Interviewer: A phenylalanine lies among the leucines and charged side chains of this helical site. The target is a restriction endonuclease subunit S from Actinomycetes, possibly a single domain: MPGYVKWWLLHSRPELEVLATGSTFAAVSTSIVGGLELPVLAPSQQRAIADYLDRETTRIDTLIEEQQRLIEMLRERREAEADELLGAPIVARHTTVKRVLRPLSRPAVPGLGVVTAFRDGVVTLRSNRREDGYTFSNTEHGYQEIRPGDLVFHALDGFAGAVGISDSHGNATPVYHVCEAVAGDHLPYVAQLLRYLGRSGFLATQAPNVRERSVDFRNWSTFGRLPLTLPPVEEQRRIAQHLDEQTVKIDTLIAETERFIELARERRGSLITAAVTGQIDVQEAA

The starting design is a 66-residue minibinder: MTEEEKKIIEEKIKYLKENSPNLSDLYFDLLLDFVETNKDIDAEFLIKVLNRLISFDEDLKKEKKK

A model of the two together, with the target as the first chain:
Amino acid sequence: MPGYVKWWLLHSRPELEVLATGSTFAAVSTSIVGGLELPVLAPSQQRAIADYLDRETTRIDTLIEEQQRLIEMLRERREAEADELLGAPIVARHTTVKRVLRPLSRPAVPGLGVVTAFRDGVVTLRSNRREDGYTFSNTEHGYQEIRPGDLVFHALDGFAGAVGISDSHGNATPVYHVCEAVAGDHLPYVAQLLRYLGRSGFLATQAPNVRERSVDFRNWSTFGRLPLTLPPVEEQRRIAQHLDEQTVKIDTLIAETERFIELARERRGSLITAAVTGQIDVQEAA
Amino acid sequence: MTEEEKKIIEEKIKYLKENSPNLSDLYFDLLLDFVETNKDIDAEFLIKVLNRLISFDEDLKKEKKK
Repeated sequence: MPGYVKWWLLHSRPELEVLATGSTFAAVSTSIVGGLELPVLAPSQQRAIADYLDRETTRIDTLIEEQQRLIEMLRERREAEADELLGAPIVARHTTVKRVLRPLSRPAVPGLGVVTAFRDGVVTLRSNRREDGYTFSNTEHGYQEIRPGDLVFHALDGFAGAVGISDSHGNATPVYHVCEAVAGDHLPYVAQLLRYLGRSGFLATQAPNVRERSVDFRNWSTFGRLPLTLPPVEEQRRIAQHLDEQTVKIDTLIAETERFIELARERRGSLITAAVTGQIDVQEAA
Repeated sequence: MTEEEKKIIEEKIKYLKENSPNLSDLYFDLLLDFVETNKDIDAEFLIKVLNRLISFDEDLKKEKKK
């Protein structure tokens, strides 16, 4: 049965990848598949296995798709709540970035790790989040010290969400604006407000070079002129705390959903293996 | 979402919390909190998700009986 052969080939895919030894897919399909051992089963048994697997993998795939859509909904609701609270605050004053933030320019400190500002608003040591092949290089010229509590704005990527409060002590690229509060405003609120201004499209309208692929705020004078509308500081603290609490809840729910998707994918593979190797009776399981 | 839809969702979450082998009590507690605090949720979609989870759990029960 053609359907059974499909499932058996999918079960055999790790062996096919080993046999290919760097060959193109076309080479695998013509020479290597001919060497695989196909179990001898009656046509009725092959049909039963194929029908079972078609049904069960479709059910699992639908479940996974729905869980992925749930994750998308959770991310959208997190942003929508932030947009609602940050887009229409109780206004205490109209001001600009330079009246709220002061740029820091601390020399890099030998021996510290690299702090990275990510598009989701996390600012942390890169080692906490990524284990890539990055090594020390002579391209670290002009790096600056970042301390816990500093507001970090990625001057090229902040419009896409790379703005946050550092949880770490480290060195970072000169591309970041590293800032402290000038007027006693709550830096976590200001970081969230800047991220909102990126999402709303406002930062893109204020960039000196309005090209679709980049929004460049490396010039402090340009960044410092951005208008900000701020509520009273107590309201800033209340909103920032609320958003942090909701973010933790939503991110935890997303992580649990992602773990479940992984388990569902593992079950999918186990069902294929069990059915094609005869470990389960597909007629009883139906 | 309507009050009827919310009740349906809560009942399905409580059923799943008692019966699901693969998702934690924490998952369902957070999902309940999310439903309670976000009135703009697409209830039809969420009911569909919950029904799929119920069906998935029923399939697992059939496998354990073997």

How do they meet?

Designer: Every structure and effect here comes from computational prediction, not measurement. That phenylalanine, target Phe260, touches binder Asn22 and Leu23 in a loop, and Leu53 and Phe56 in helix 3. The binder's helix 2 lies across target Leu253.

Interviewer: What happens with binder Leu31 to Val and Leu60 to His?

Designer: Predicted affinity falls. Leu31 in helix 2 rests against target Leu253, and Leu60 in helix 3 against target Arg267. Shorter valine and more polar histidine may cover these less well, but the variant cannot be placed reliably.

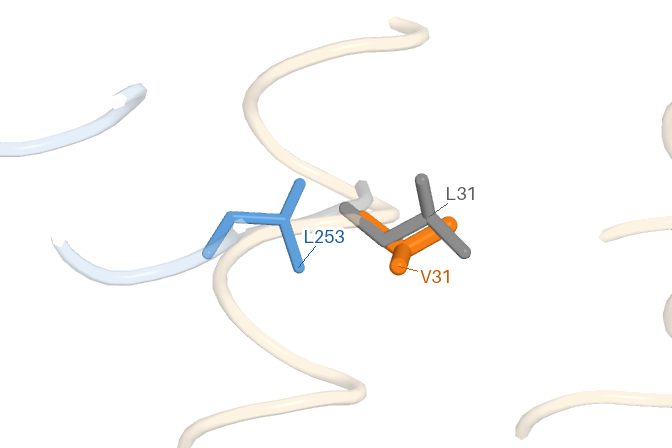
Binder Leu31 to Val beside target Leu253, with the old side chain gray, the new one orange and the target blue. These views use one predicted model apiece and draw its polar contacts as dashes; the discussion ignores those that don't recur across predictions.

Interviewer: And Asn38 to His with Phe45 to Leu?

Designer: This variant greatly outperforms the start in silico and becomes the running best. Loop residue Asn38 only grazes target Arg77, whereas histidine hydrogen-bonds to target Glu81. In helix 3, Leu45 keeps target Arg69 and Met73 but gives up Leu70, and binder Val49 gains contact with target Glu66. The smaller leucine may let the helix settle, though neither replacement is tested alone.

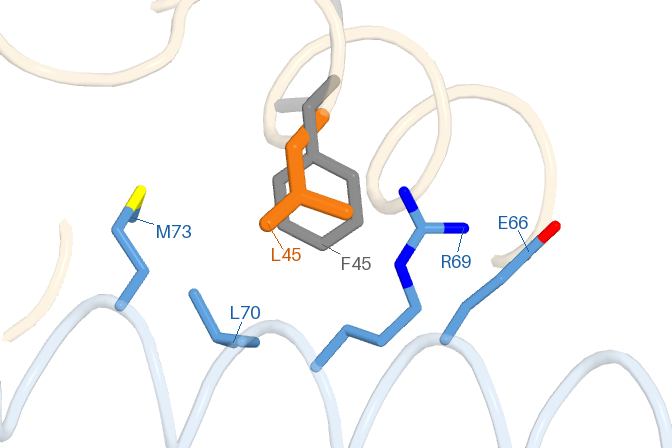
Binder Phe45 to Leu among target Glu66, Arg69, Leu70 and Met73.

Interviewer: What about Leu23 to Phe, Lys48 to Arg and Leu53 to Arg?

Designer: Predicted affinity rises, and all three join the running best. Phe23 keeps target Phe260 and adds Glu256. In helix 3, Arg48 forms a salt bridge with target Glu66, which lysine only touches. Arg53 stays against target Phe260 and hydrogen-bonds to Gln67, as suits a long chain with a polar tip. Meanwhile, binder Tyr27 switches its hydrogen bond from target Gln67 to Thr257, and binder His38 loses its bond to target Glu81.

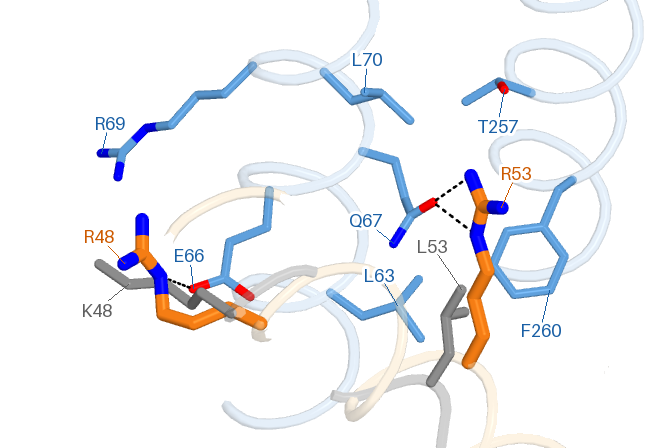
Binder Leu53 to Arg and Lys48 to Arg, with target Glu66, Gln67, Arg69 and Phe260.

Interviewer: How do Leu26 to Glu and Lys65 to Glu fare?

Designer: They are predicted to impair binding. Leu26 in helix 2 merely brushes target Thr252, while Lys65 in helix 3 and both glutamates make no lasting contact. The contacts do not explain this result.

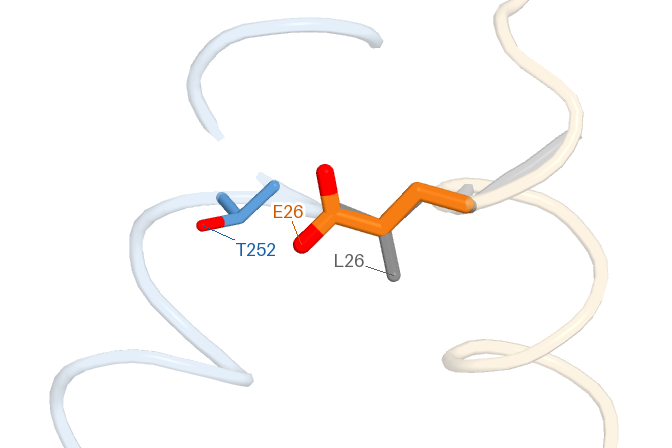
Binder Leu26 to Glu near target Thr252.

Interviewer: What of Phe34 to Tyr and Leu45 to Tyr?

Designer: Predicted affinity falls sharply. Phe34 in helix 2 nestles among target Met73, Leu74, Arg77 and Ile250; tyrosine trades Met73 and Ile250 for Leu253. Tyr45 keeps leucine's partners and adds hydrogen bonds to the target backbone at Glu66 and Leu70. Those bonds may not repay the cost of fitting hydroxyls into a largely nonpolar patch.

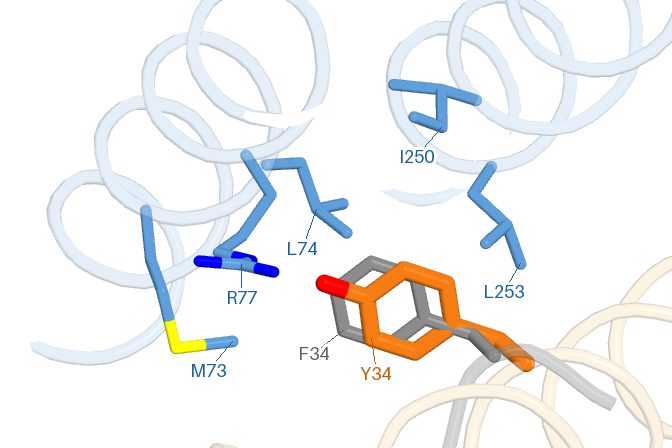
Binder Phe34 to Tyr with target Met73, Leu74, Arg77, Ile250 and Leu253.

Interviewer: And Asp33 to Leu, Arg53 to Tyr and Asp59 to Trp?

Designer: The variant is predicted to bind far worse, and its position is uncertain. Asp33 in helix 2 and Asp59 in helix 3 form salt bridges with target Lys249 and Arg59, respectively, which neutral side chains cannot do. Tyrosine may also miss arginine's bond to target Gln67.

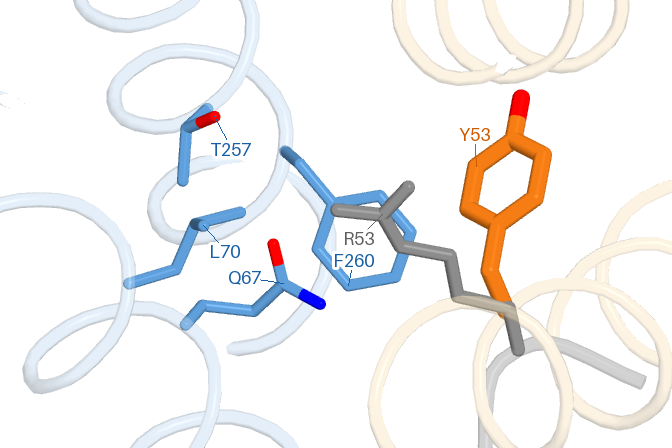
Binder Arg53 to Tyr with target Gln67, Leu70, Thr257 and Phe260.

Interviewer: What comes of Phe23 to Glu, Tyr27 to Gln and Arg53 to Leu?

Designer: That combination underperforms badly in silico, with no dependable bound arrangement. It removes the Phe23 ring from target Phe260 and the Tyr27 ring, in helix 2, from target Leu253. Glu23 may also repel target Glu256. Leu53 restores the starting residue, whose side chain cannot hydrogen-bond to target Gln67.

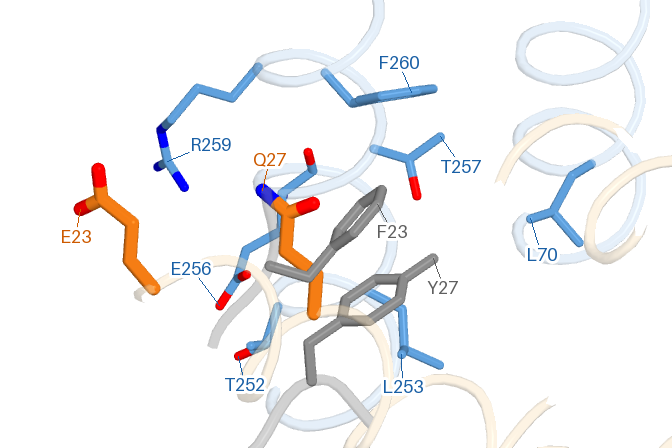
Binder Tyr27 to Gln and Phe23 to Glu, overlaid on the earlier design's pose, with target Leu253, Glu256, Thr257 and Phe260.

Interviewer: How about Asn22 to Glu, Leu45 to Gln and Asp57 to Ser?

Designer: Together they are predicted to impair binding severely. Asn22 touches target Phe260 and Leu263, but glutamate holds neither. Gln45 exchanges packing against target Arg69 and Met73 for a hydrogen bond to the Arg69 backbone. Binder position 57, in helix 3, has no stable partner either way, so lost packing is a plausible cause.

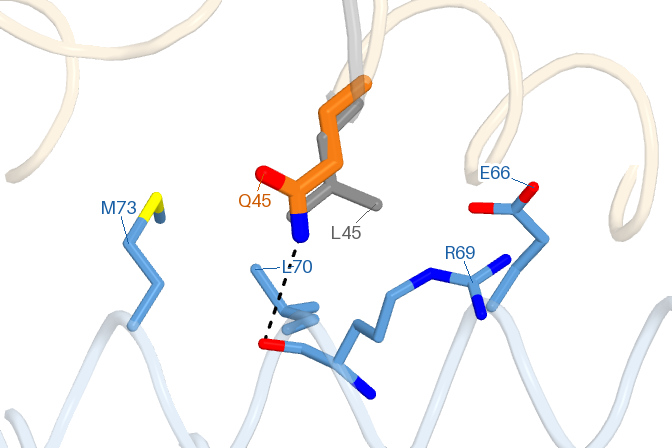
Binder Leu45 to Gln among target Glu66, Arg69, Leu70 and Met73.

Interviewer: And Asn22 to Glu paired with Arg53 to Ala?

Designer: Predicted affinity falls steeply. Glu22 retains target Leu263 but leaves Phe260. Ala53 still touches that ring but loses target Gln67, and binder Tyr27 loses its bond to target Thr257. Arginine's reach may help organize this region, although the loop replacement could equally be responsible.

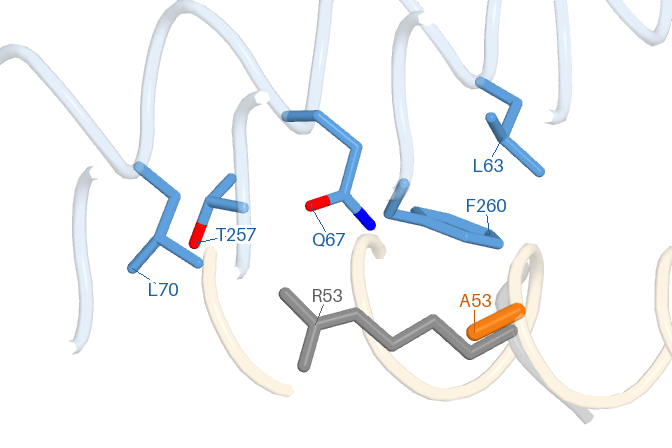
Binder Arg53 to Ala with target Leu63, Gln67, Thr257 and Phe260.

Interviewer: What do Asp33 to Ser and Val49 to Thr do?

Designer: The pair is predicted to bind much worse. Serine gives up the salt bridge to target Lys249. Thr49 in helix 3 keeps valine's contacts with target Glu66 and Leu70 and adds a backbone hydrogen bond to Gln67. The lost charge, or a hydroxyl beside leucine, may outweigh that gain.

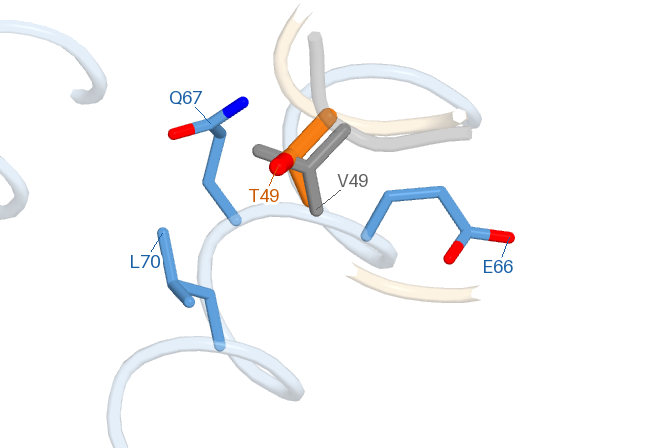
Binder Val49 to Thr beside target Glu66, Gln67 and Leu70.

Interviewer: What about Glu10 to Lys, Asn22 to Glu and Phe23 to Leu?

Designer: This variant underperforms the running best in silico. Position 10 in helix 1 has no consistent target contact before or after. Both loop residues leave target Phe260 and only skim Arg259, while binder Ser24 loses its hydrogen bonding to target Glu256. The loop appears to loosen.

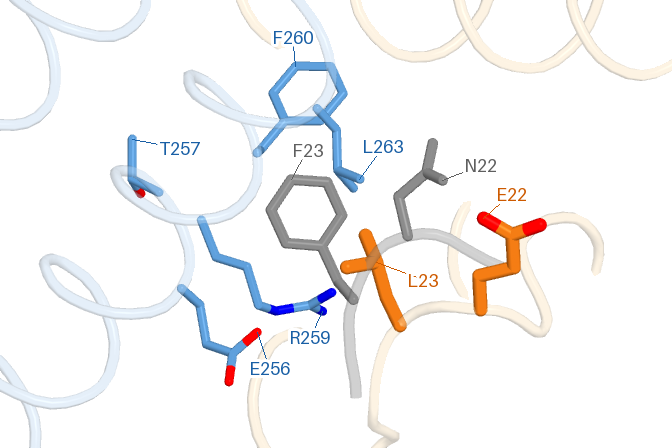
Binder Phe23 to Leu and Asn22 to Glu, with target Glu256, Arg259, Phe260 and Leu263.

Interviewer: And Tyr27 to Ile, Phe34 to Leu and Leu60 to Tyr?

Designer: There is a large fall in predicted affinity. Ile27 still meets target Leu253 and Glu256 but has no hydroxyl for Thr257. Leu34 scarcely reaches the patch that phenylalanine fills, and Tyr60 loses target Arg267. Hydrophobic character alone seems insufficient without the matching shape.

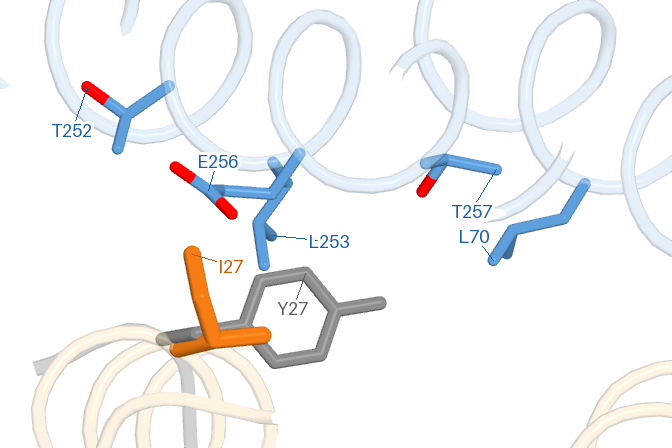
Binder Tyr27 to Ile with target Leu253, Glu256 and Thr257.

Interviewer: How do Leu31 to Met and Leu46 to Trp compare?

Designer: They underperform by a wide margin in silico. Leu46 in helix 3 hardly reaches target Leu70, whereas tryptophan lies against both Leu70 and Met73. However, Met31 nearly loses target Leu253, and binder Asn22 leaves target Phe260. The added bulk may shift the binder.

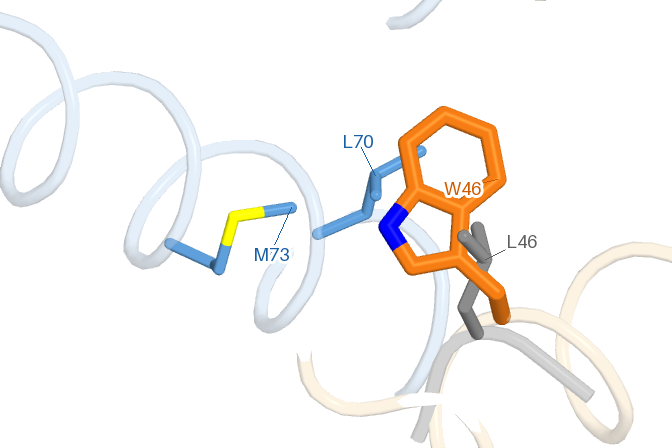
Binder Leu46 to Trp beside target Leu70 and Met73.

Interviewer: What happens with Asn22 to Ile, His38 to Glu and Leu45 to Gly?

Designer: Binding is predicted to be far worse. No trustworthy placement emerges, so the fit of Ile22 against target Phe260 is unknown. Glu38 replaces a ring resting on target Arg77. Glycine removes the side chain covering target Arg69 and Met73, and may destabilize the binder's helix 3.

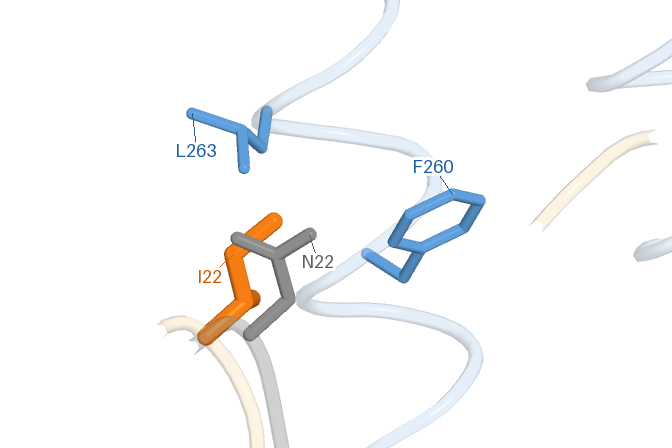
Binder Asn22 to Ile near target Phe260 and Leu263.

Interviewer: And Tyr27 to Trp with Phe34 to Ser?

Designer: Predicted affinity falls a long way. Trp27 preserves tyrosine's contacts, including the hydrogen bond to target Thr257. Ser34 abandons target Met73, Leu74, Arg77 and Ile250, and only grazes Leu253. That vacated patch is the likelier cause, although the replacements are not separated.

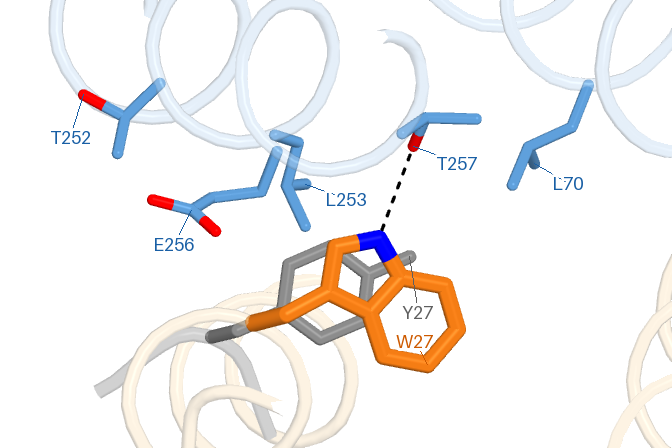
Binder Tyr27 to Trp with target Leu253, Glu256 and Thr257.

Interviewer: Which design is best overall?

Designer: The one carrying Leu23 to Phe, Asn38 to His, Phe45 to Leu, Lys48 to Arg and Leu53 to Arg. It is predicted to bind far better than the start, with a confidently modelled interface: MTEEEKKIIEEKIKYLKENSPNFSDLYFDLLLDFVETHKDIDAELLIRVLNRRISFDEDLKKEKKK

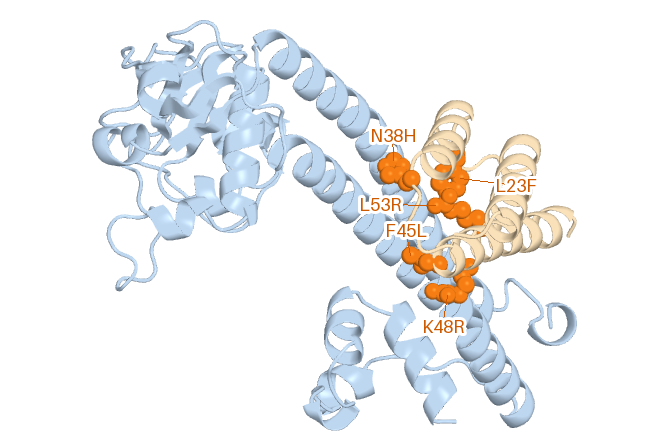
The whole complex, with the target pale blue, the binder pale orange and side chains that differ from the start as orange spheres.

Interviewer: What does this target want from a binder?

Designer: Replacements come in groups, so individual preferences are inferred. The predictions favor closely fitted nonpolar side chains: binder Phe34 and Leu45 around target Met73, Val49 on target Leu70, and Leu30 and Leu31 on target Leu253. Around target Phe260 they favor binder Asn22, aromatic Phe23 and Phe56, and a long Arg53 that also bonds to target Gln67. Binder Tyr27 similarly combines packing with a hydrogen bond.

They also favor complementary charges: binder Asp33 for target Lys249, Arg48 and Arg52 for target Glu66, Asp59 for target Arg59, and Glu63 for target Arg267. They disfavor glutamate at binder positions 22 and 23, a smaller or hydroxyl-bearing residue at 34, a polar residue or glycine at 45, and extra bulk that gains a local contact while others slip away.